# Substitutions in a nanobody designed against a DUF1491 family protein

The target was a DUF1491 family protein from Alphaproteobacteria.

Target sequence: MVGRKDLSQRGSVTGKKTVGVPIFNLMSRLTTTMLVAGVMAEANQERVTMVLEHRGDNDRGAILVKLENSDGMMRVEARHHDPDKGAVWAAIHQDDWIESHVATGLVEKQMRYDADCWVVAIETSRGTNPFAQYDRDHI

Starting nanobody, numbered sequentially: EVKLVESGGGLVQPGGSLRLSCAASGSISSLDFMGWYRQTPGKQRDLVADISRSGRTEYGDSVKGRFTISRDNTKNTVYLQMNSLKPEDTAVYYCYGGRLYTPEYWGQGTQVTVSS

Co-folded model of the target and the binder:
Amino acid sequence: MVGRKDLSQRGSVTGKKTVGVPIFNLMSRLTTTMLVAGVMAEANQERVTMVLEHRGDNDRGAILVKLENSDGMMRVEARHHDPDKGAVWAAIHQDDWIESHVATGLVEKQMRYDADCWVVAIETSRGTNPFAQYDRDHI
Amino acid sequence: EVKLVESGGGLVQPGGSLRLSCAASGSISSLDFMGWYRQTPGKQRDLVADISRSGRTEYGDSVKGRFTISRDNTKNTVYLQMNSLKPEDTAVYYCYGGRLYTPEYWGQGTQVTVSS
């Protein structure tokens, strides 16, 4: 996502494919599919295990992330918009880490009322959410 | 902060009926869903019923056909009509509710006892 740029300045006479960030409809808004694909590509490069458990709406589906630590405990996080900070990830439960069956029940409940959401399962040794890191790096 | 206040619990004979109410009070903007779980000693909480803002419902298998959930969206209140009550319906009934993708609110529970 770097460099956008390209179309802020006219280049040389030779046409070229722009690698920068020209003003595209695509670059002004990412679909959920593109966001998930981008996060999965970076996770693969860093050898983070990530599984898409449920595909939601391609354009605007909400994203639920199930984080599993080395003890088999879970966090379920969702993406929110903050006017000042942009994308913010927060747990959908009060306790810090929860048991797997509790996490499963929470996700099933969310999907019952929003079938268009995406569910991504991630093994995290450090308790970090790759989606949150991606948002910070690529907003 | 939202507080959930249950009412309507009590003692009833087998075959009888009870109606539970749960009102959301405090600073309520909107709740996407409200409902009921129940718990007997030594067991995990089981879904009894829940209902969305639009009126979509879900019921636990053991109560289908006997219990009816409804919601008054203008009062953010959920009602549980419990008919044909059986001793196995004896439990603490917890109201819950929330917005999608955020932590849920829970009531303190109300005892329902079905006994001769």
């Amino acid at each position: 996502m770097v460099g956008r740029k390209d179309l802020s300045q006219r280049g040389s006479v030779t046409g070229k494919k722009t690698v920068g960030v020209p003003i595209f409809n695509l670059m002004s808004r990412l679909t959920t599919t593109m966001l998930v694909a981008g996060v999965m590509a970076e996770a693969n490069q860093e050898r983070v295990t990530m599984v898409l458990e449920h595909r939601g709406d391609n354009d605007r589906g909400a994203i639920l992330v199930k984080l599993e630590n080395s003890d088999g405990m879970m966090r379920v996080e969702a993406r929110h918009h903050d006017p000042d900070k942009g994308a913010v990830w927060a747990a959908i439960h009060q306790d810090d880490w929860i048991e797997s069956h509790v996490a499963t029940g929470l996700v099933e409940k969310q999907m019952r009322y929003d079938a268009d959401c995406w569910v991504v399962a991630i093994e995290t040794s450090r308790g970090t959410n790759p989606f949150a890191q991606y948002d910070r790096d690529h907003i | 902060e939202v507080k959930l206040v249950e009412s309507g619990g009590g003692l009833v004979q087998p075959g009888g009926s009870l109606r539970l109410s749960c009102a959301a009070s405090g600073s309520i903007s909107s709740l996407d869903f409200m409902g009921w779980y129940r718990q007997t000693p030594g067991k995990q909480r089981d879904l009894v019923a829940d209902i969305s803002r639009s009126g979509r419902t879900e019921y636990g298998d053991s109560v289908k056909g006997r219990f009816t959930i409804s919601r008054d969206n203008t009062k953010n209140t959920v009602y549980l009509q419990m008919n044909s009550l059986k001793p196995e319906d004896t439990a603490v009934y917890y109201c819950y509710g929330g917005r999608l993708y955020t932590p849920e609110y829970w009531g303190q529970g109300t005892q329902v006892t079905v006994s001769s």

All structures and binding effects were computed, not measured, and may be mistaken.

## Round 1: p.Glu58Tyr

Binder Glu58, in CDR2, lay against target Arg112. Tyrosine was predicted to boost binding, and this variant became the current lead. Tyr58 kept the contact, perhaps offering the arginine a broader surface, while binder Gln44 and Arg56 gained packing against target His101 and Tyr113, respectively.

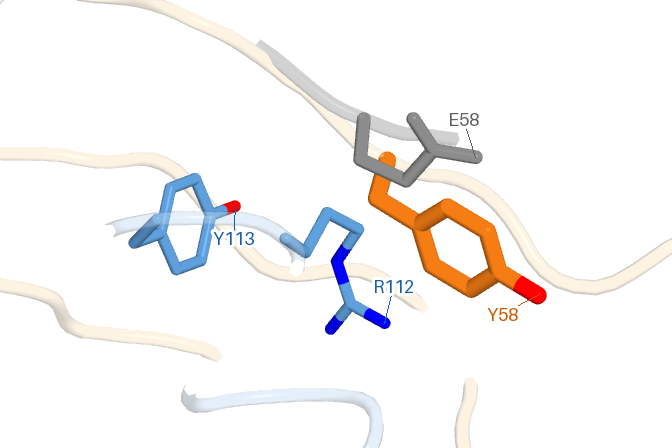
The p.Glu58Tyr site, with the old side chain gray, the new one orange, and target Arg112 and Tyr113 blue. Dashes in these pictures mark polar contacts in a single prediction; the text goes by what most predictions agree on, which may be fewer bonds.

## Round 2: p.Glu104Arg

In CDR3, binder Glu104 formed a salt bridge with target Lys109 and a backbone hydrogen bond to target Gln94. Arginine was expected to hurt binding severely and was dropped. The variant could not be placed reliably on the target, plausibly because charge reversal turned attraction into repulsion.

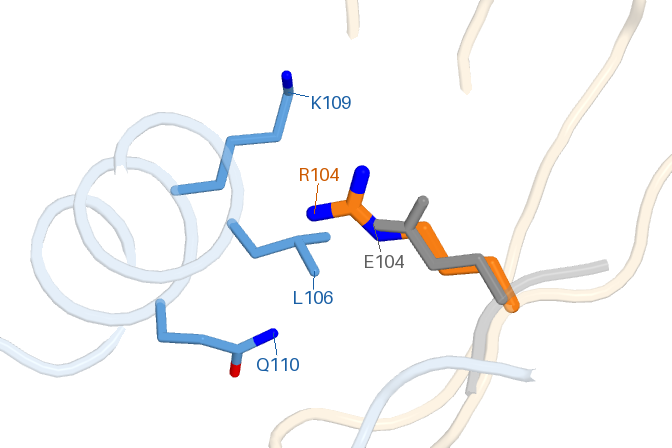
The p.Glu104Arg substitution beside target Leu106, Lys109 and Gln110.

## Round 3: p.Thr102Gln

Binder Thr102, in CDR3, only grazed target His80 and Ile92. Glutamine left predicted binding about the same, so the current lead stood. Its contacts were equally marginal, which may explain the indifference.

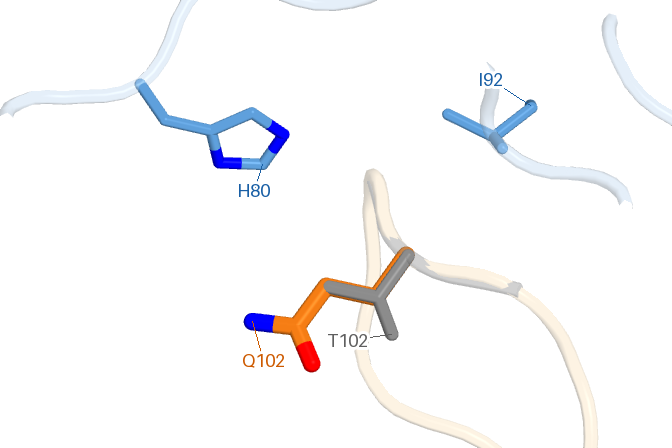
Target His80 and Ile92 around p.Thr102Gln.

## Round 4: p.Pro103Leu

Pro103 of the binder's CDR3 rested on target loop residues Ile92, His93 and Gln94. Leucine was predicted to diminish binding and was not kept. It touched the same three residues, so the contacts did not explain the result; proline's rigidity may have mattered.

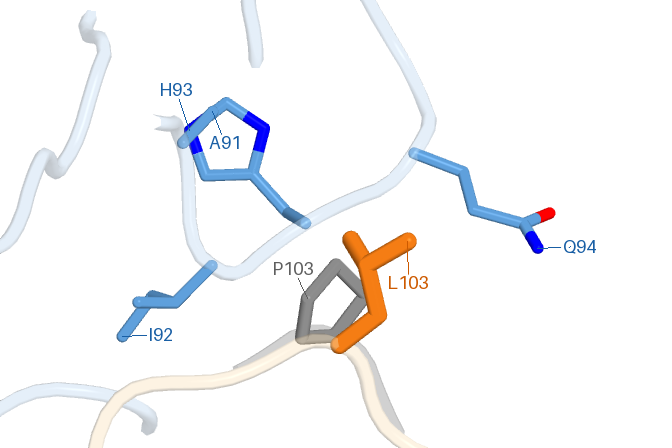
The p.Pro103Leu site with target Ala91 through Gln94.

## Round 5: p.Tyr101Phe

Binder Tyr101, in CDR3, nestled among target Ala62, Leu64, Ala78, Gln110, Asp114 and Cys117. It hydrogen-bonded to Asp114 and made backbone hydrogen bonds with target His80 and Gln110. Phenylalanine was expected to hurt and was set aside. Only the Asp114 bond disappeared, suggesting that an aromatic ring here benefited from a hydroxyl facing the carboxylate.

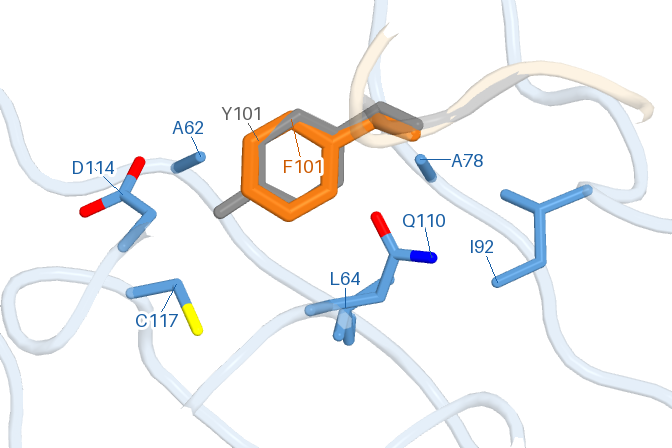
The p.Tyr101Phe substitution among target Ala62, Leu64, Gln110 and Asp114.

## Round 6: p.Asp50Gln

Binder Asp50, in CDR2, formed a salt bridge with target Arg112 and both touched and hydrogen-bonded to target Tyr113. Glutamine was predicted to diminish binding sharply, and aspartate stayed. No dependable model of the complex emerged; a longer, neutral side chain probably could not replace the charge pair.

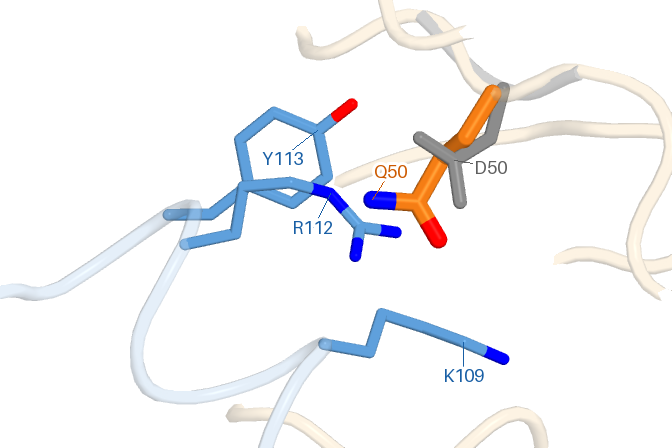
The p.Asp50Gln variant laid onto the earlier design's pose, near target Lys109, Arg112 and Tyr113.

## Round 7: p.Arg56Lys

In CDR2, binder Arg56 hydrogen-bonded to the backbone of target Arg112 and leaned on target Tyr113. Lysine was expected neither to help nor to hurt and was not adopted. It retained the packing without the hydrogen bond, which therefore seemed dispensable.

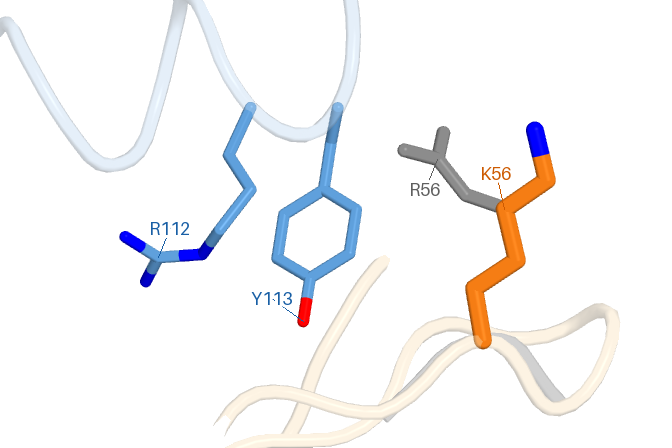
Target Arg112 and Tyr113 beside p.Arg56Lys.

## Round 8: p.Phe33Tyr, p.Tyr101Met and p.Pro103Leu

Binder Phe33, in CDR1, contacted target Lys109 and Tyr113. In CDR3, Tyr101 occupied the pocket around target Leu64, and Pro103 covered target Ile92 through Gln94. Together, the three substitutions were predicted to boost binding, and all entered the current lead.

Tyr33 exchanged its Lys109 contact for a hydrogen bond to target Gln110. Met101 kept the pocket interactions except the target Ala78 contact and Asp114 hydrogen bond, while Leu103 missed Ile92. Binder Arg45 reached target Val102, and binder Glu104 gained packing against target Leu106 and a backbone-to-backbone bond with Ile92. This round alone could not apportion the credit.

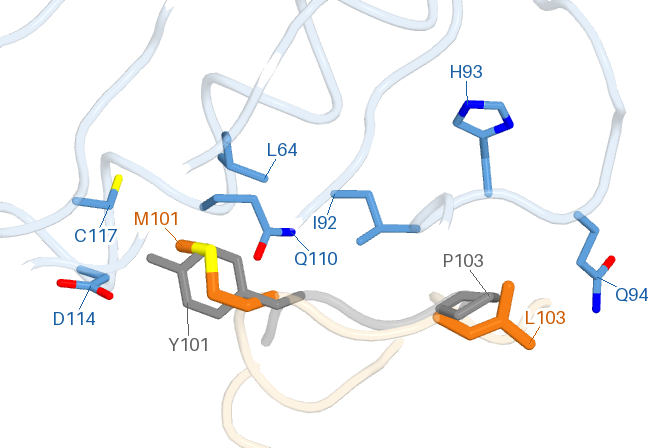
The p.Tyr101Met and p.Pro103Leu substitutions with target Leu64, His93, Gln94, Gln110 and Asp114.

## Round 9: p.Tyr33Thr

Binder Tyr33 hydrogen-bonded to target Gln110 and lay against target Tyr113. Threonine was expected to hurt greatly and was discarded. The Tyr113 contact survived, but the hydrogen bond vanished, the nanobody shifted, and contacts with target Val102 and Leu106 were lost. Threonine's hydroxyl probably could not reach far enough.

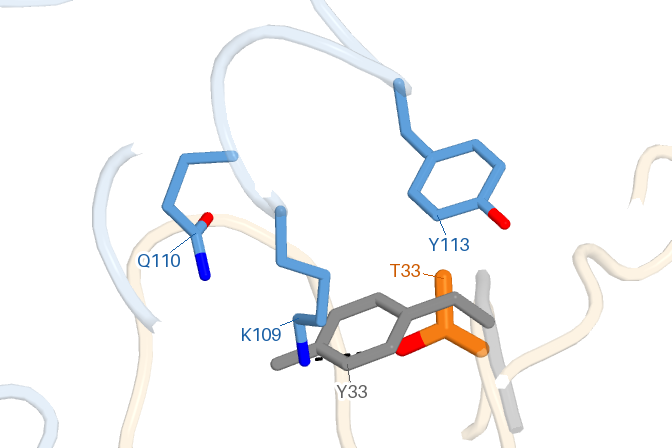
The p.Tyr33Thr site facing target Lys109, Gln110 and Tyr113.

## Round 10: p.Met101Tyr

Binder Met101 sat among target Ala62, Leu64, Gln110, Asp114 and Cys117. Restoring tyrosine was predicted to diminish binding, so methionine remained. Tyrosine recovered the Asp114 bond and target Ala78 contact, but binder Tyr33 and Glu104 lost their bonds to target Gln110 and Ile92, and binder Arg45 left target Val102. In this background, flexible methionine apparently accommodated the surrounding interactions better.

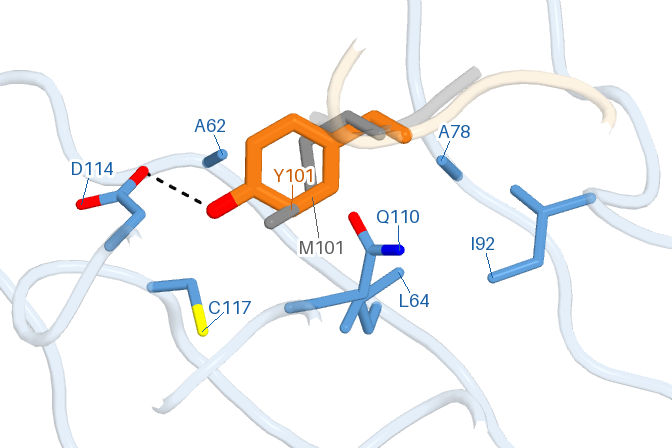
Target Leu64, Ala78, Gln110 and Asp114 surrounding p.Met101Tyr.

## Round 11: p.Thr102Gln

Binder Thr102 still only brushed target His80 and Ile92. Glutamine was now expected to help and joined the current lead. Its own contacts stayed faint and offered no explanation, although binder Leu103 gained packing against Ile92. The contrast with round 3 suggested an indirect effect that depended on the intervening substitutions.

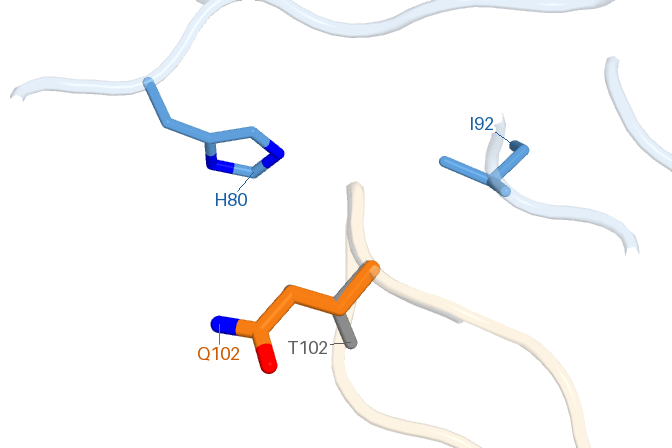
The p.Thr102Gln substitution near target His80 and Ile92.

## Round 12: p.Arg56Ile, p.Tyr58Arg and p.Tyr105Lys

Binder Arg56 engaged target Arg112 and Tyr113, binder Tyr58 rested on Arg112, and CDR3 Tyr105 skimmed target Gln94. The combination was predicted to diminish binding markedly and was rejected. Ile56 scarcely reached Tyr113, Lys105 had no stable partner, and Arg58 put positive charge beside Arg112. Binder Asp50 lost its salt bridge and its backbone bond to Tyr113. Repulsion was a likely contributor, though no substitution was isolated.

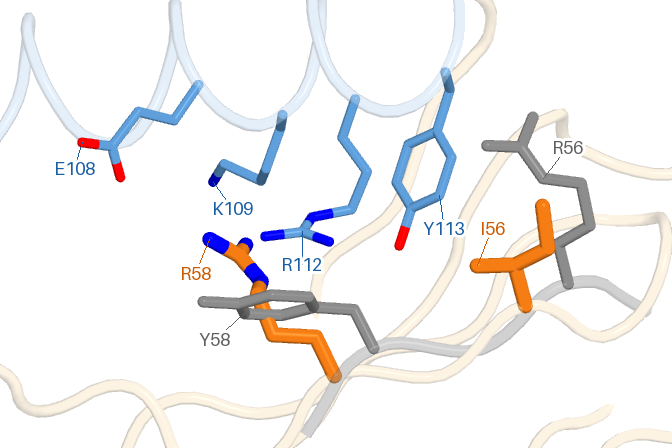
The p.Tyr58Arg and p.Arg56Ile sites with target Glu108, Lys109, Arg112 and Tyr113.

## Round 13: p.Asp50Tyr, p.Tyr96Asp and p.Leu103Pro

Binder Asp50 held target Arg112 and Tyr113; in CDR3, Tyr96 touched target Lys109 and Leu103 covered target Ile92 through Gln94. This set was expected to hurt substantially, leaving the current lead unchanged. Tyr50 contacted Lys109 and Tyr113 without aspartate's polar bonds, Asp96 formed a salt bridge with Lys109, and Pro103 missed Gln94. Losing the Arg112 charge pair may have outweighed the new one, consistent with round 6, but the effects could not be separated.

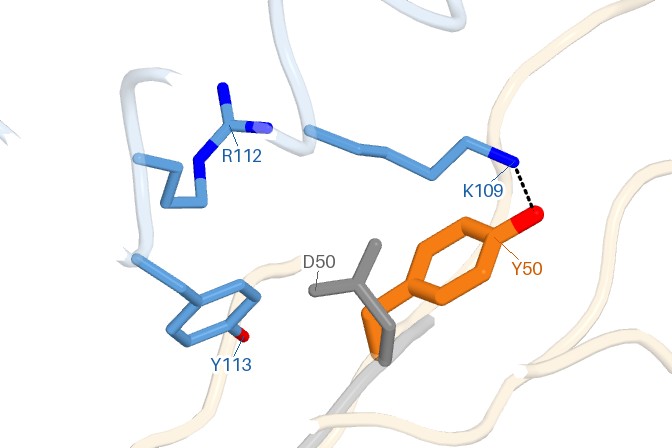
Target Lys109, Arg112 and Tyr113 around p.Asp50Tyr.

## Round 14: p.Glu104Gln

Binder Glu104 paired with target Lys109, touched target Leu106 and bonded to the backbone of target Ile92. Its neutral counterpart, glutamine, was predicted to diminish binding and was not retained. Of those interactions only the salt bridge disappeared, implying that the negative charge itself mattered.

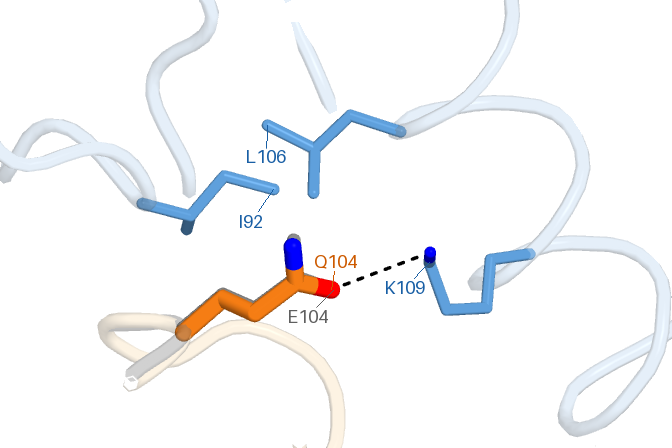
The p.Glu104Gln site with target Ile92, Leu106 and Lys109.

## Round 15: p.Tyr96Lys

Binder Tyr96 lay against target Lys109. Lysine was expected to hurt badly, and tyrosine was kept. Lys96 brought like charges together, probably unsettling the wider interface: backbone bonds to target Tyr113 and Ile92 were lost, as was the contact with target Val102.

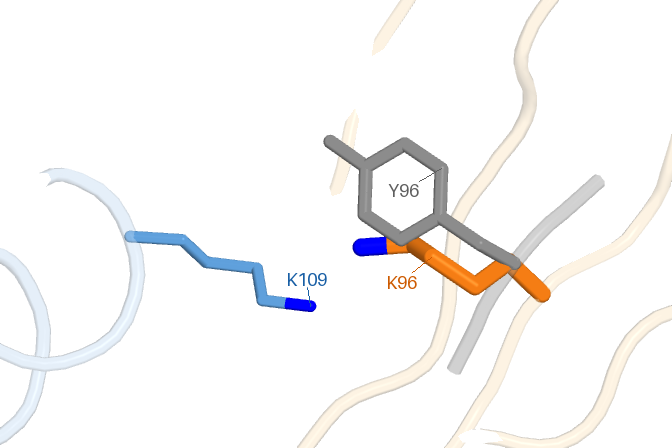
The p.Tyr96Lys substitution next to target Lys109.

## Round 16: p.Leu103Val

Binder Leu103 spanned target Ile92, His93 and Gln94. Predicted binding was essentially unchanged with valine, so leucine stayed. Val103 touched only Ile92, while binder Met101 gained target Ala78, suggesting that full coverage of this loop was unnecessary.

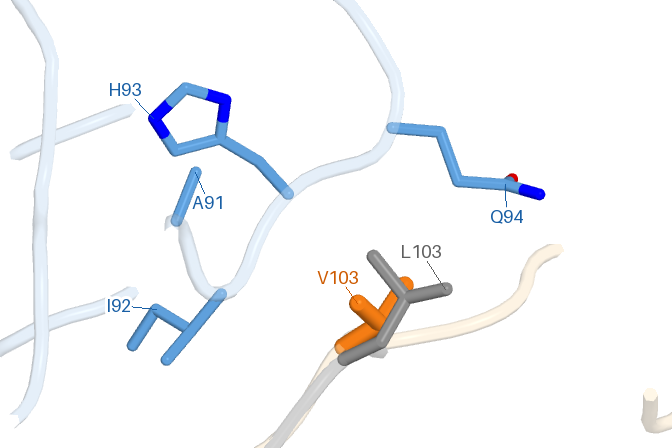
Target Ala91 through Gln94 alongside p.Leu103Val.

## Round 17: p.Arg56Met

Binder Arg56 still bonded to the backbone of target Arg112 and contacted target Tyr113. Methionine was expected to make little difference and was not carried forward. It preserved only the packing, so neither the charge nor the hydrogen bond appeared important.

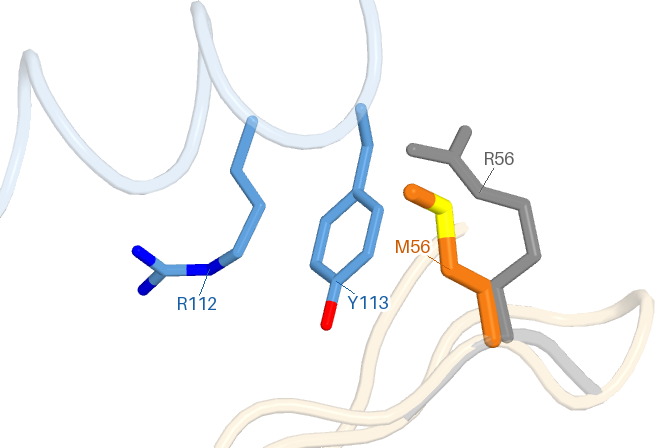
The p.Arg56Met site beside target Arg112 and Tyr113.

## Round 18: p.Leu100Tyr

In CDR3, binder Leu100 fitted against target Gln110, Tyr113 and Asp114. Tyrosine was predicted to diminish binding strongly and was dropped. It touched only Tyr113, which lost its packing with binder Tyr33 and its backbone bond with binder Asp50. The ring was probably too bulky for this site.

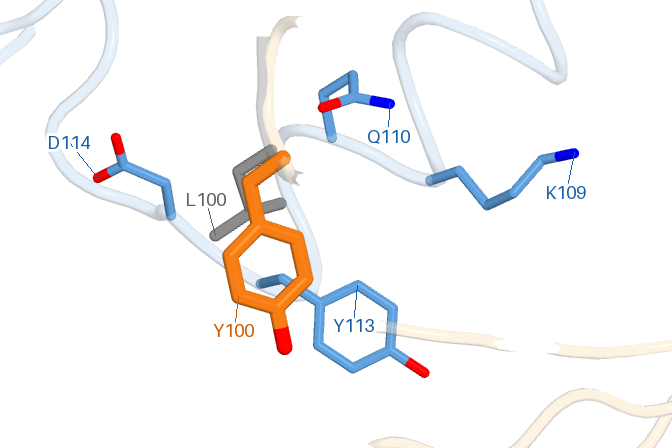
The p.Leu100Tyr substitution with target Lys109, Gln110, Tyr113 and Asp114.

## Final design: p.Phe33Tyr, p.Glu58Tyr, p.Tyr101Met, p.Thr102Gln and p.Pro103Leu

The best design was the one from round 11. Together, its five substitutions were predicted to boost binding greatly over the start, and its interface was modelled with confidence.

Final sequence: EVKLVESGGGLVQPGGSLRLSCAASGSISSLDYMGWYRQTPGKQRDLVADISRSGRTYYGDSVKGRFTISRDNTKNTVYLQMNSLKPEDTAVYYCYGGRLMQLEYWGQGTQVTVSS

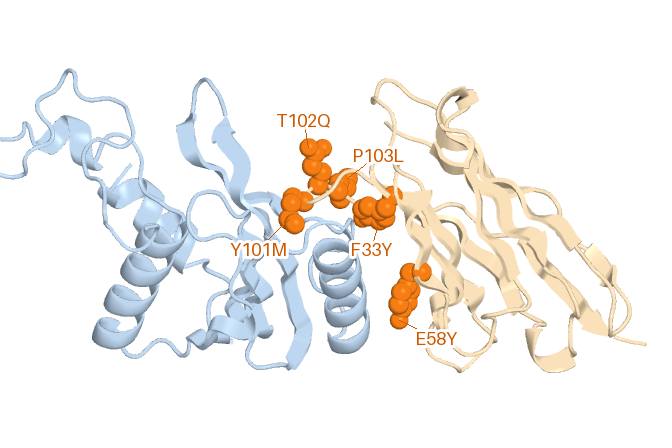
The final complex, with the target pale blue, the binder pale orange and the side chains that differ from the start as orange spheres.

## What the predictions favored

The predictions favored a binder that complemented the target helix bearing Lys109, Gln110, Arg112 and Tyr113. Acidic binder residues Asp50 and Glu104 paired with its positive charges, while binder Tyr58 and Tyr96 packed against the same basic side chains. Binder position 33 suited a tyrosine long enough to reach Gln110, and position 100 suited leucine.

In the target pocket around Leu64, binder Met101 was preferred to tyrosine once Tyr33 and Leu103 were present, and Gln102 likewise helped only in the later background. Binder position 56 tolerated lysine or methionine. Position 103 accepted valine in place of leucine, although proline had outperformed leucine earlier.

The predictions disfavored neutralizing either binder acid, placing positive charge at binder positions 96, 104 and possibly 58, shortening Tyr33, enlarging Leu100, or removing the hydroxyl from a tyrosine at 101.